The starting design was a 64-residue minibinder of three helices, with its first helix lying along the surface of the target, a carboxymuconolactone decarboxylase from Alphaproteobacteria.

The target's sequence was: MSRLLDLAPDQLTAEQKNIFEQLVAGRGRILGPYRVWIHSPTIASGMEQIGTFLNKCSSLSTREVEMVIIMIALHWQGDYVKAAHVKLGKEVGLSQAVIDALLAGSEPPLTDPHEKAVHRFATAMIASRKVPDAEFAEIEKVIGRPGIAEVLVLIGYYTSVAMAMKVHEVPIPAPA

The binder began as: MTEKEKWMFEYVELIAEAYKKAYGENPSVEQVEEFLKTGLFPFDPEPLEKMLPDLLEYYKKKFL

Predicted starting complex, target first:
Amino acid sequence: MSRLLDLAPDQLTAEQKNIFEQLVAGRGRILGPYRVWIHSPTIASGMEQIGTFLNKCSSLSTREVEMVIIMIALHWQGDYVKAAHVKLGKEVGLSQAVIDALLAGSEPPLTDPHEKAVHRFATAMIASRKVPDAEFAEIEKVIGRPGIAEVLVLIGYYTSVAMAMKVHEVPIPAPA
Amino acid sequence: MTEKEKWMFEYVELIAEAYKKAYGENPSVEQVEEFLKTGLFPFDPEPLEKMLPDLLEYYKKKFL
Repeated sequence: MSRLLDLAPDQLTAEQKNIFEQLVAGRGRILGPYRVWIHSPTIASGMEQIGTFLNKCSSLSTREVEMVIIMIALHWQGDYVKAAHVKLGKEVGLSQAVIDALLAGSEPPLTDPHEKAVHRFATAMIASRKVPDAEFAEIEKVIGRPGIAEVLVLIGYYTSVAMAMKVHEVPIPAPA
Repeated sequence: MTEKEKWMFEYVELIAEAYKKAYGENPSVEQVEEFLKTGLFPFDPEPLEKMLPDLLEYYKKKFL
């Protein structure tokens, strides 16, 4: 039993109903945390826009987005986020070998230089929280300033997701 | 039927209406199931799993 406060449909304000519609239009890719954020509709609206950008408009590929989310889920011991995004990672083409390495916290067998740079940067920010000048320059050369900004937002966004699900003790959805 | 179980049927209607507004057609039964299972639905997984067959049958009869 989670700590989430459920709302009856007739308890939804017009603003909350608008957020619900935004979530359905976004095809529900980040919906679990909205059970938390719906209680603060202005934040929920902003978070929906960021989530939609990360899933549809980012300079990062869907493979790279899902890879970083799995790394965040491991770091925060967020079983909900982990279960959901291992599934999504497979759907966007992450091999089992890559997923196993990510879940073990080890070097995944990536071949694409852009993916390697994203993984290297996310590892640095999540684990060491420190990026030497030479490393930053190498990462910037590969993913650019837009890629750097988007990886940082992705980490912050999914850290907030993992924290929300964990503190509210949200049960893992049953496997499909 | 509990009040929260009644809310589940109403949320299925909200999903269908929102989907039709966004995409111009009713979602498939499989799409409704996915929405419910991915946390679009504001309930914990265990109560939802209990009600899922009834929710999908309701959706199918009313919208399809």

All structures and changes in binding described here came from computation, not experiment.

Along the binder's first helix, Trp7 and Tyr11 covered the target's Leu7, Ala8 and Pro9, while Tyr11, Leu14 and Ile15 gathered around the target's Phe20. Binder Ala18, Ala22 and Tyr23 continued this strip toward target Val24 and Ala25. Salt bridges joined binder Lys4, Lys21 and Asp44 to target Asp6, Glu21 and Arg35, respectively. The loop after the binder's second helix also faced the target.

The first design made the swap Thr38Ser, and predicted affinity rose sharply. In the binder's loop, threonine had only grazed target Gly28, Leu31 and Gly32. Serine settled against Leu31, and its backbone hydrogen bonded to those of Leu31 and Gly32. Removing threonine's methyl branch probably let the two loops fit more closely. The gain came although binder Phe43 and Asp44 lost hydrogen bonds to target Arg35 and Ser2, respectively, and Asp44 neared the like charge of target Asp6. This design became the running best.

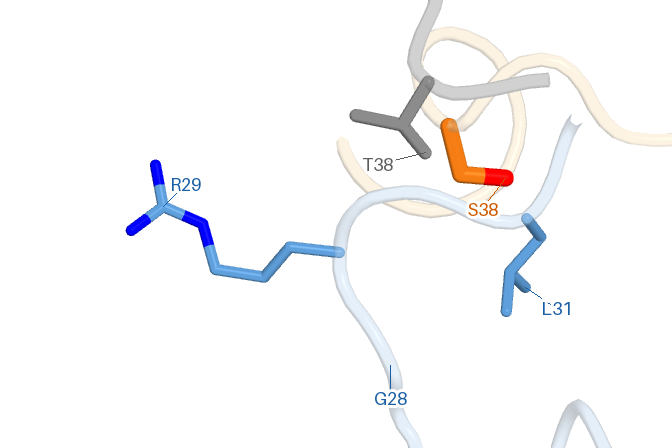
Thr38Ser is shown near target Gly28, Arg29 and Leu31, with the old side chain gray, the new one orange and the target's residues blue. Throughout, dashed lines are the polar contacts of just the one model drawn; the text counts only contacts that most of the models share.

Ala22Lys and Asp44Glu came next, with a strongly negative predicted effect. In the first helix, lysine touched target Ala25 as alanine had. In the loop, glutamate gave up aspartate's salt bridge to target Arg35 and merely brushed target Met1, Ser2 and Pro171, while binder Phe41 lost target Arg35 and Ile38. An extra methylene can misplace a charge, but either swap could have been responsible, and neither was kept.

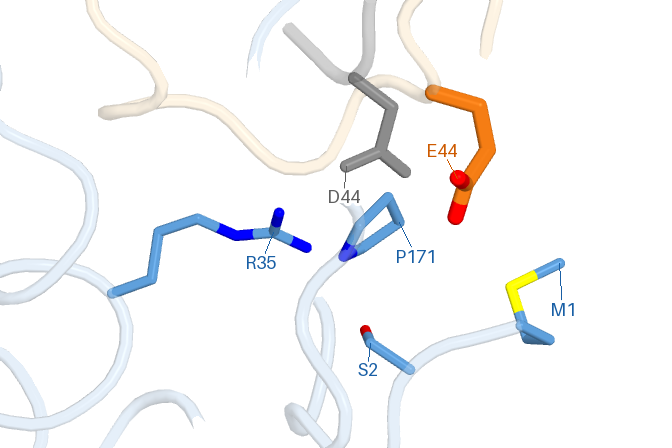
Asp44Glu is shown with target Met1, Ser2, Arg35 and Pro171.

When Leu14Phe was paired with Asp44Glu, predicted affinity fell steeply. Binder Leu14 had rested against target Phe20, and binder Asp44 had paired with target Arg35. The variant could not be placed reliably, so its contacts were unknown. Crowding by the larger ring was one possibility, and a disturbed salt bridge another.

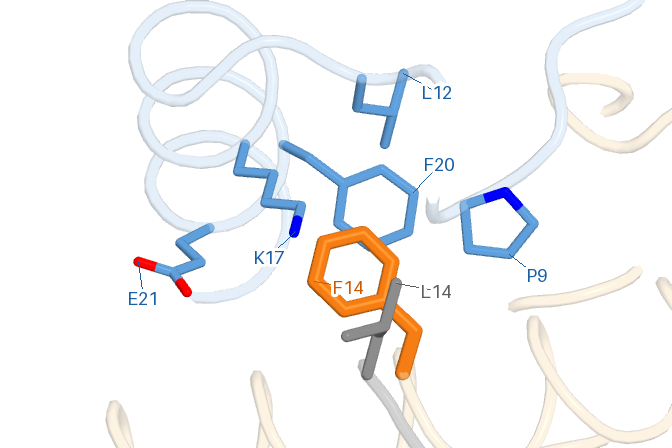
Leu14Phe appears with target Pro9, Leu12, Lys17, Phe20 and Glu21.

Ser38Val, made alone, brought a large fall in predicted affinity. Valine lay against target Ile30 and Leu31 but lacked serine's backbone hydrogen bonds, and binder Tyr11, Tyr23 and Leu40 lost their respective contacts with target Leu12, Arg27 and Leu31. Valine, like threonine, branches right beside the backbone, which suggested that this shape hindered pairing of the loops. Serine stayed.

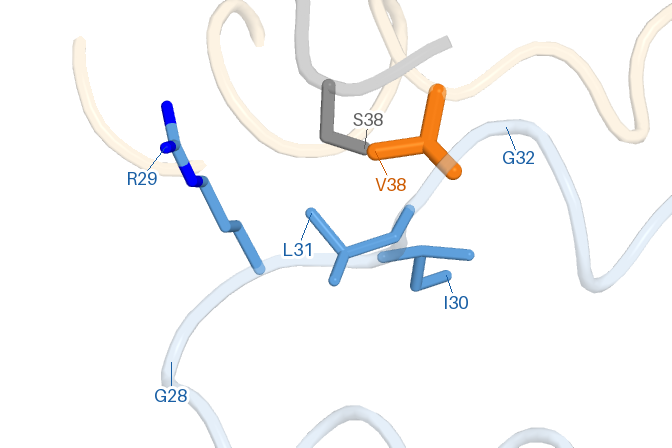
Ser38Val is drawn with target Gly28, Arg29, Ile30, Leu31 and Gly32.

The next design combined Tyr11Leu and Ala22Leu in the first helix, and its predicted effect was strongly negative. Tyrosine had hydrogen bonded to the backbone of target Leu7 and spread over Ala8, Pro9, Leu12 and Phe20. Leucine, shorter and without a hydroxyl, reached only Phe20. Binder Leu22 still met target Ala25, but its neighbor Tyr23 lost both packing and hydrogen bonding there. Both ends of the strip were disturbed, so the blame could not be divided.

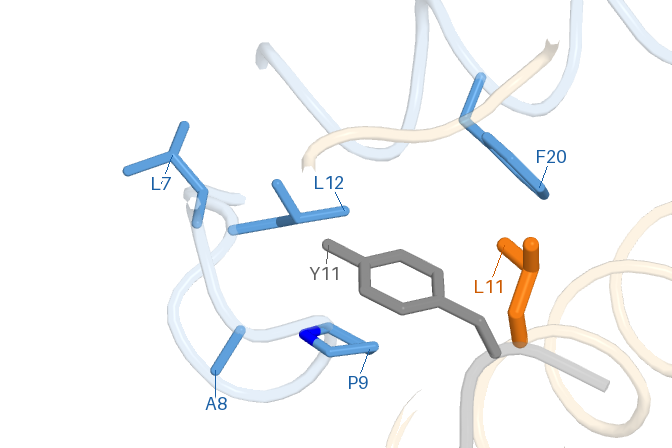
Tyr11Leu is shown with target Leu7, Ala8, Pro9, Leu12 and Phe20.

With Lys21Ile and Asp44Glu, predicted affinity fell far below the running best. The original residues had formed salt bridges with target Glu21 and Arg35. Isoleucine has no charge to offer a glutamate, but no dependable model of the complex emerged to show what either swap had done.

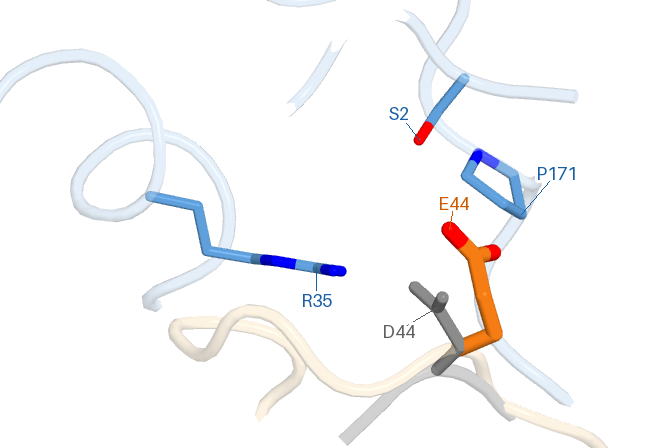
Asp44Glu is shown with target Ser2, Arg35 and Pro171, the variant laid onto the earlier design's pose.

Glu10Lys together with Lys21Val had a large negative predicted effect. Binder position 10 stayed against target Pro9 despite its reversed charge, while valine, farther along the first helix, lost the salt bridge to target Glu21 and found no lasting partner. Binder Phe35 also left target Arg27. The missing salt bridge was a plausible cause, though it was not tested alone.

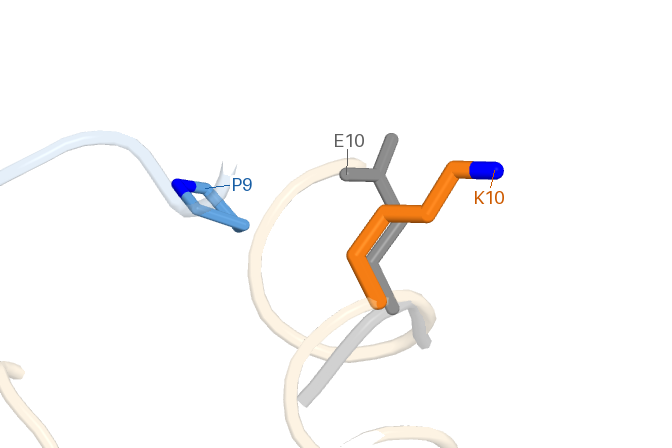
Glu10Lys is drawn beside target Pro9.

The loop swaps Leu40Phe and Pro42Asn were made together, and predicted affinity rose. Leucine had touched target Phe20 and Leu31. Phenylalanine kept Phe20, reached target Ile30, Tyr34, Arg35 and Ile38, and paired its backbone with that of Ile30. Proline had only skimmed target Asp6, whereas asparagine made a backbone hydrogen bond to target Arg35. Binder Phe35 also gained target Gly28, Arg29 and Ile30, while the losses included the salt bridge from binder Lys4 to target Asp6. The ring may have filled a largely hydrophobic patch more fully, and removing proline may have freed the loop to adjust. Both swaps joined Ser38 in the new running best, with their separate contributions unknown.

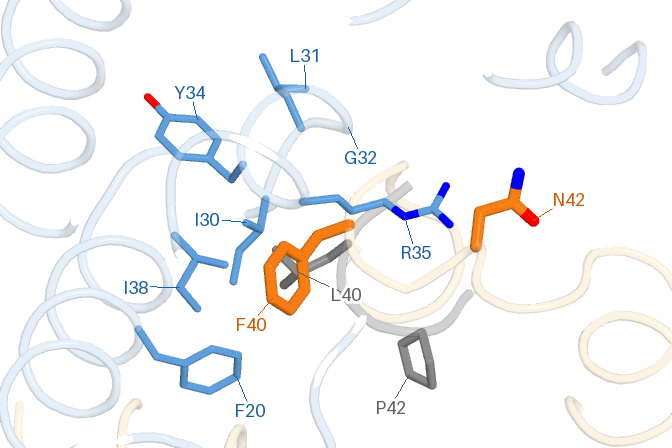
Leu40Phe and Pro42Asn appear with target Phe20, Ile30, Leu31, Gly32, Tyr34, Arg35 and Ile38.

For Val29Pro and Glu34Lys, both in the second helix, the predicted effect was strongly negative. Binder position 29 had no regular partner before or after, and lysine lost glutamate's faint contact with target Gly28 and Arg29. Farther away, binder Trp7 lost target Leu7, and binder Tyr11 lost target Ala8 and Phe20, although the Lys4 salt bridge returned. The binder seemed to have shifted, for reasons the local contacts did not reveal.

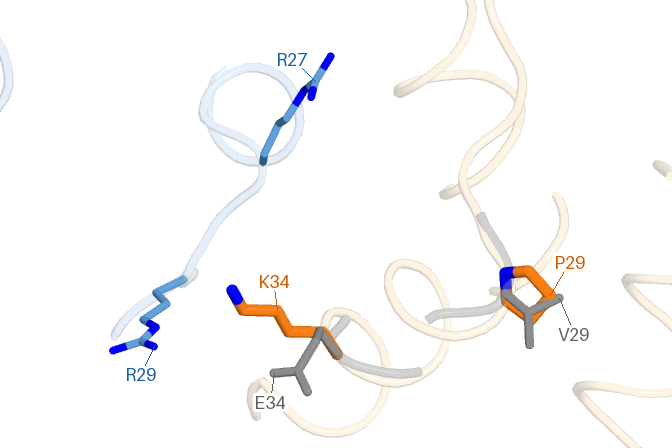
Glu34Lys and Val29Pro are shown with target Arg27 and Arg29, the old binder laid onto the new pose.

Glu33Lys with Glu34Lys left predicted affinity about level. Binder position 33 remained clear of the target, and Lys34 just brushed target Gly28. These second-helix charges apparently mattered little at the rim of the interface, and the running best stood.

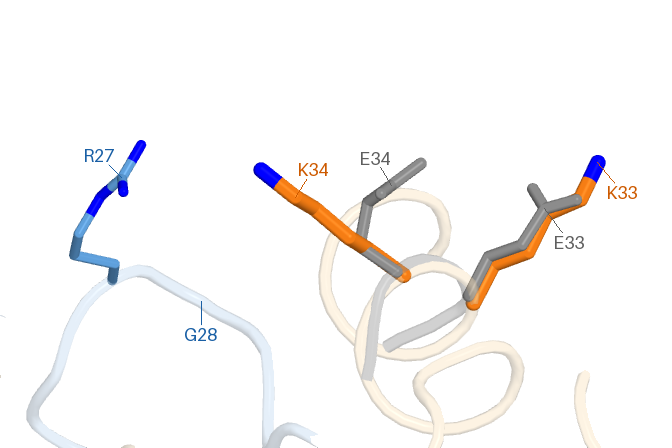
Glu34Lys and Glu33Lys are drawn with target Arg27 and Gly28.

The design with Ser38Lys showed a steep fall in predicted affinity. In the running best, serine now lay against target Arg29 and Ile30 and hydrogen bonded to the Ile30 backbone. Lysine instead bonded to the backbones of target Gly28, Leu31 and Gly32, while binder Gly39 lost its backbone pairing with Ile30 and binder Phe35 lost Arg29. The long side chain probably changed how the loops lined up, at a cost the new hydrogen bonds did not repay.

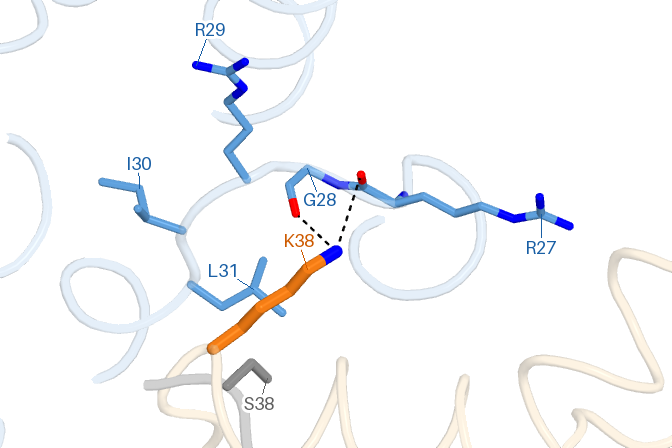
Ser38Lys appears with target Arg27, Gly28, Arg29, Ile30 and Leu31.

Pro47Lys, a single swap in the third helix, had a strongly negative predicted effect. Neither residue held any lasting contact with the target, yet binder Trp7 lost target Leu7, and binder Tyr11 lost target Ala8 and Phe20. Proline restricts the backbone, and near the start of this helix it may have helped hold the binder's contact surfaces in position.

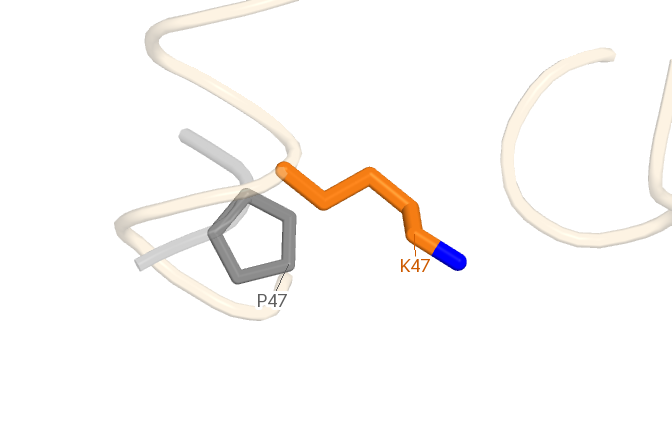
Pro47Lys is shown with no target residue close enough to draw.

After Val29Pro and Tyr58Phe, predicted affinity was essentially unchanged. These positions, in the binder's second and third helices, stayed off the interface, so the proline and the missing hydroxyl had no direct contact to alter. Neither swap was carried forward.

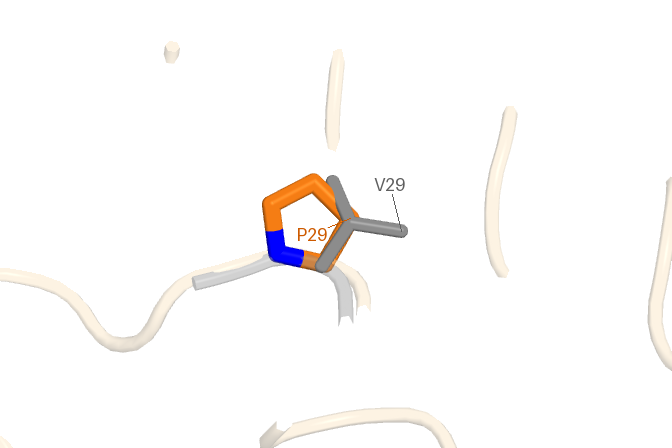
Val29Pro is shown with no target residue in drawing range.

Tyr11Ala and Gly39Ala together produced a large fall in predicted affinity. In the first helix, tyrosine had covered target Ala8, Pro9 and Phe20 and hydrogen bonded to the backbone of target Leu7. In the loop, glycine had paired its backbone with that of target Ile30. The variant yielded no trustworthy model of the complex, so any explanation was tentative. Alanine lacks tyrosine's ring and hydroxyl, and in place of glycine its methyl group may have crowded or stiffened the loop.

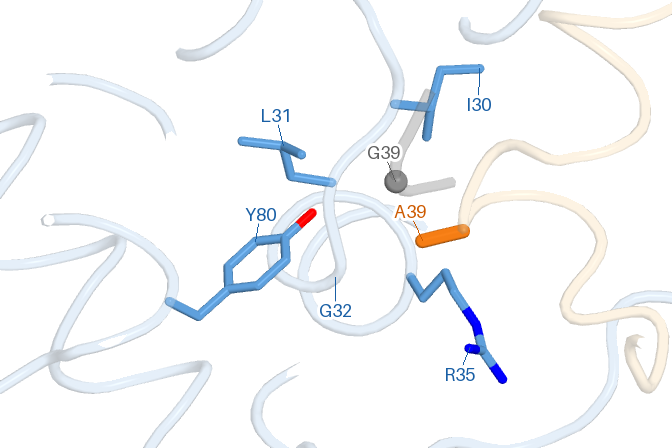
Gly39Ala is drawn with target Ile30, Leu31, Gly32, Arg35 and Tyr80.

Combining Pro47Lys with Tyr58Phe made predicted affinity fall sharply. Neither third-helix position engaged the target, but binder Trp7 and Tyr11 lost the same contacts as with Pro47Lys alone. That match, and the earlier tolerance of Tyr58Phe, pointed to the swap at position 47.

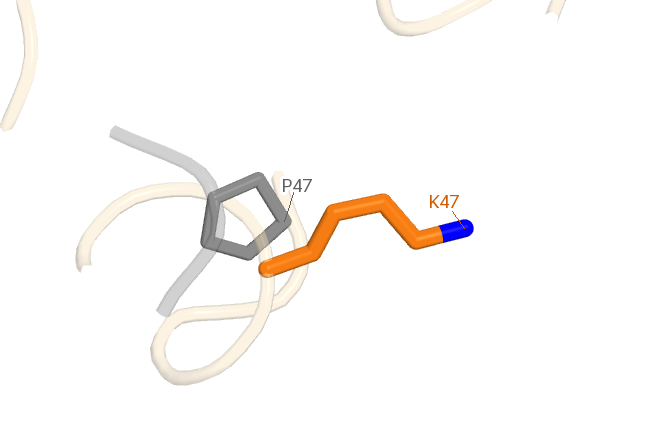
Pro47Lys appears with no target residue near enough to be drawn.

Glu33Lys and Asp54Glu, in the second and third helices, had a strongly negative predicted effect. Neither position held on to the target before or after. Binder Trp7 again lost target Leu7, and binder Tyr11 lost target Ala8 and Phe20, while binder Phe40 gained Leu7 and the Lys4 salt bridge re-formed. Glu33Lys had been tolerated in another pairing, which cast suspicion on Asp54Glu or the combination, but the contacts did not explain the shift.

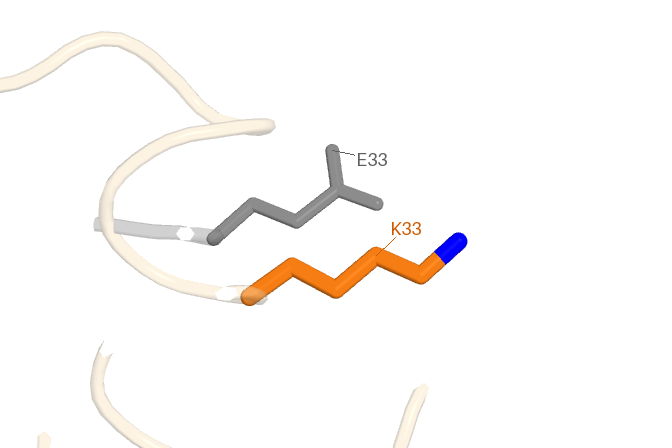
Glu33Lys is shown with no target residue within drawing distance.

With Glu34Lys and Tyr58Phe, predicted affinity held roughly steady. In the second helix, glutamate had lightly touched target Gly28 and Arg29, and lysine placed its positive charge near that of Arg29. A flexible side chain at the rim may tolerate such a neighbor because water screens the repulsion. Binder position 58 stayed off the interface, and neither swap was kept.

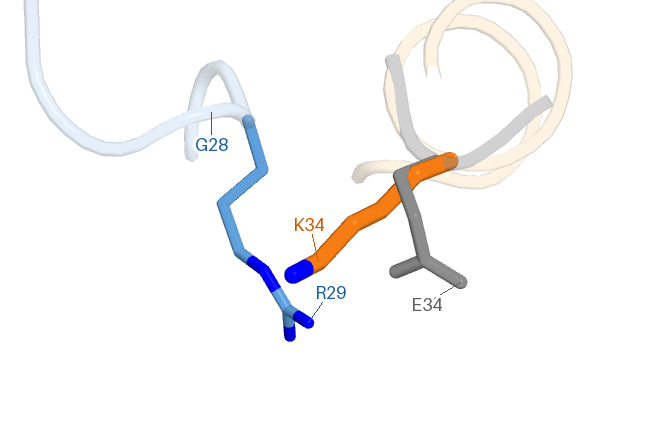
Glu34Lys appears with target Gly28 and Arg29.

The best design overall carried Thr38Ser, Leu40Phe and Pro42Asn. Its predicted affinity was far above that of the starting design, and its interface was modelled with confidence.

Its sequence was: MTEKEKWMFEYVELIAEAYKKAYGENPSVEQVEEFLKSGFFNFDPEPLEKMLPDLLEYYKKKFL

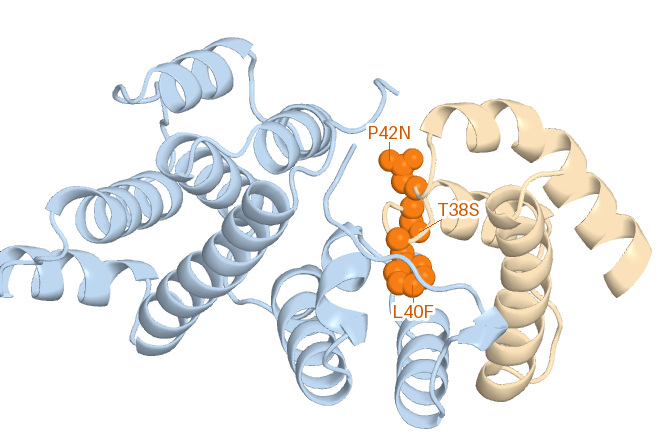
The whole final complex is shown with the target pale blue, the binder pale orange and the side chains from Thr38Ser, Leu40Phe and Pro42Asn as orange spheres.

Against this target, the predictions favored a binder with two contact surfaces. One was the first helix, with the large aromatics Trp7 and Tyr11 over target Leu7 to Pro9, the aliphatic Leu14 and Ile15 against target Phe20, small residues at binder positions 18 and 22, Lys21 opposite target Glu21, and Tyr23 hydrogen bonded to target Ala25. The other was binder Phe35 and the loop after it, fitted around target Ile30. There the predictions favored a small, unbranched serine at binder position 38, next to Gly39, and the pairing of an aromatic Phe40 with Asn42, whose backbone could bond to target Arg35.

The predictions disfavored branched or long side chains at binder position 38 and lysine in place of Pro47, even though that proline made no lasting contact. Designs that shrank Tyr11, enlarged Leu14, Ala22 or Gly39, removed the charge of Lys21, or lengthened Asp44 or Asp54 also fell in predicted affinity, although each of those binder swaps came with another, so none could be blamed alone.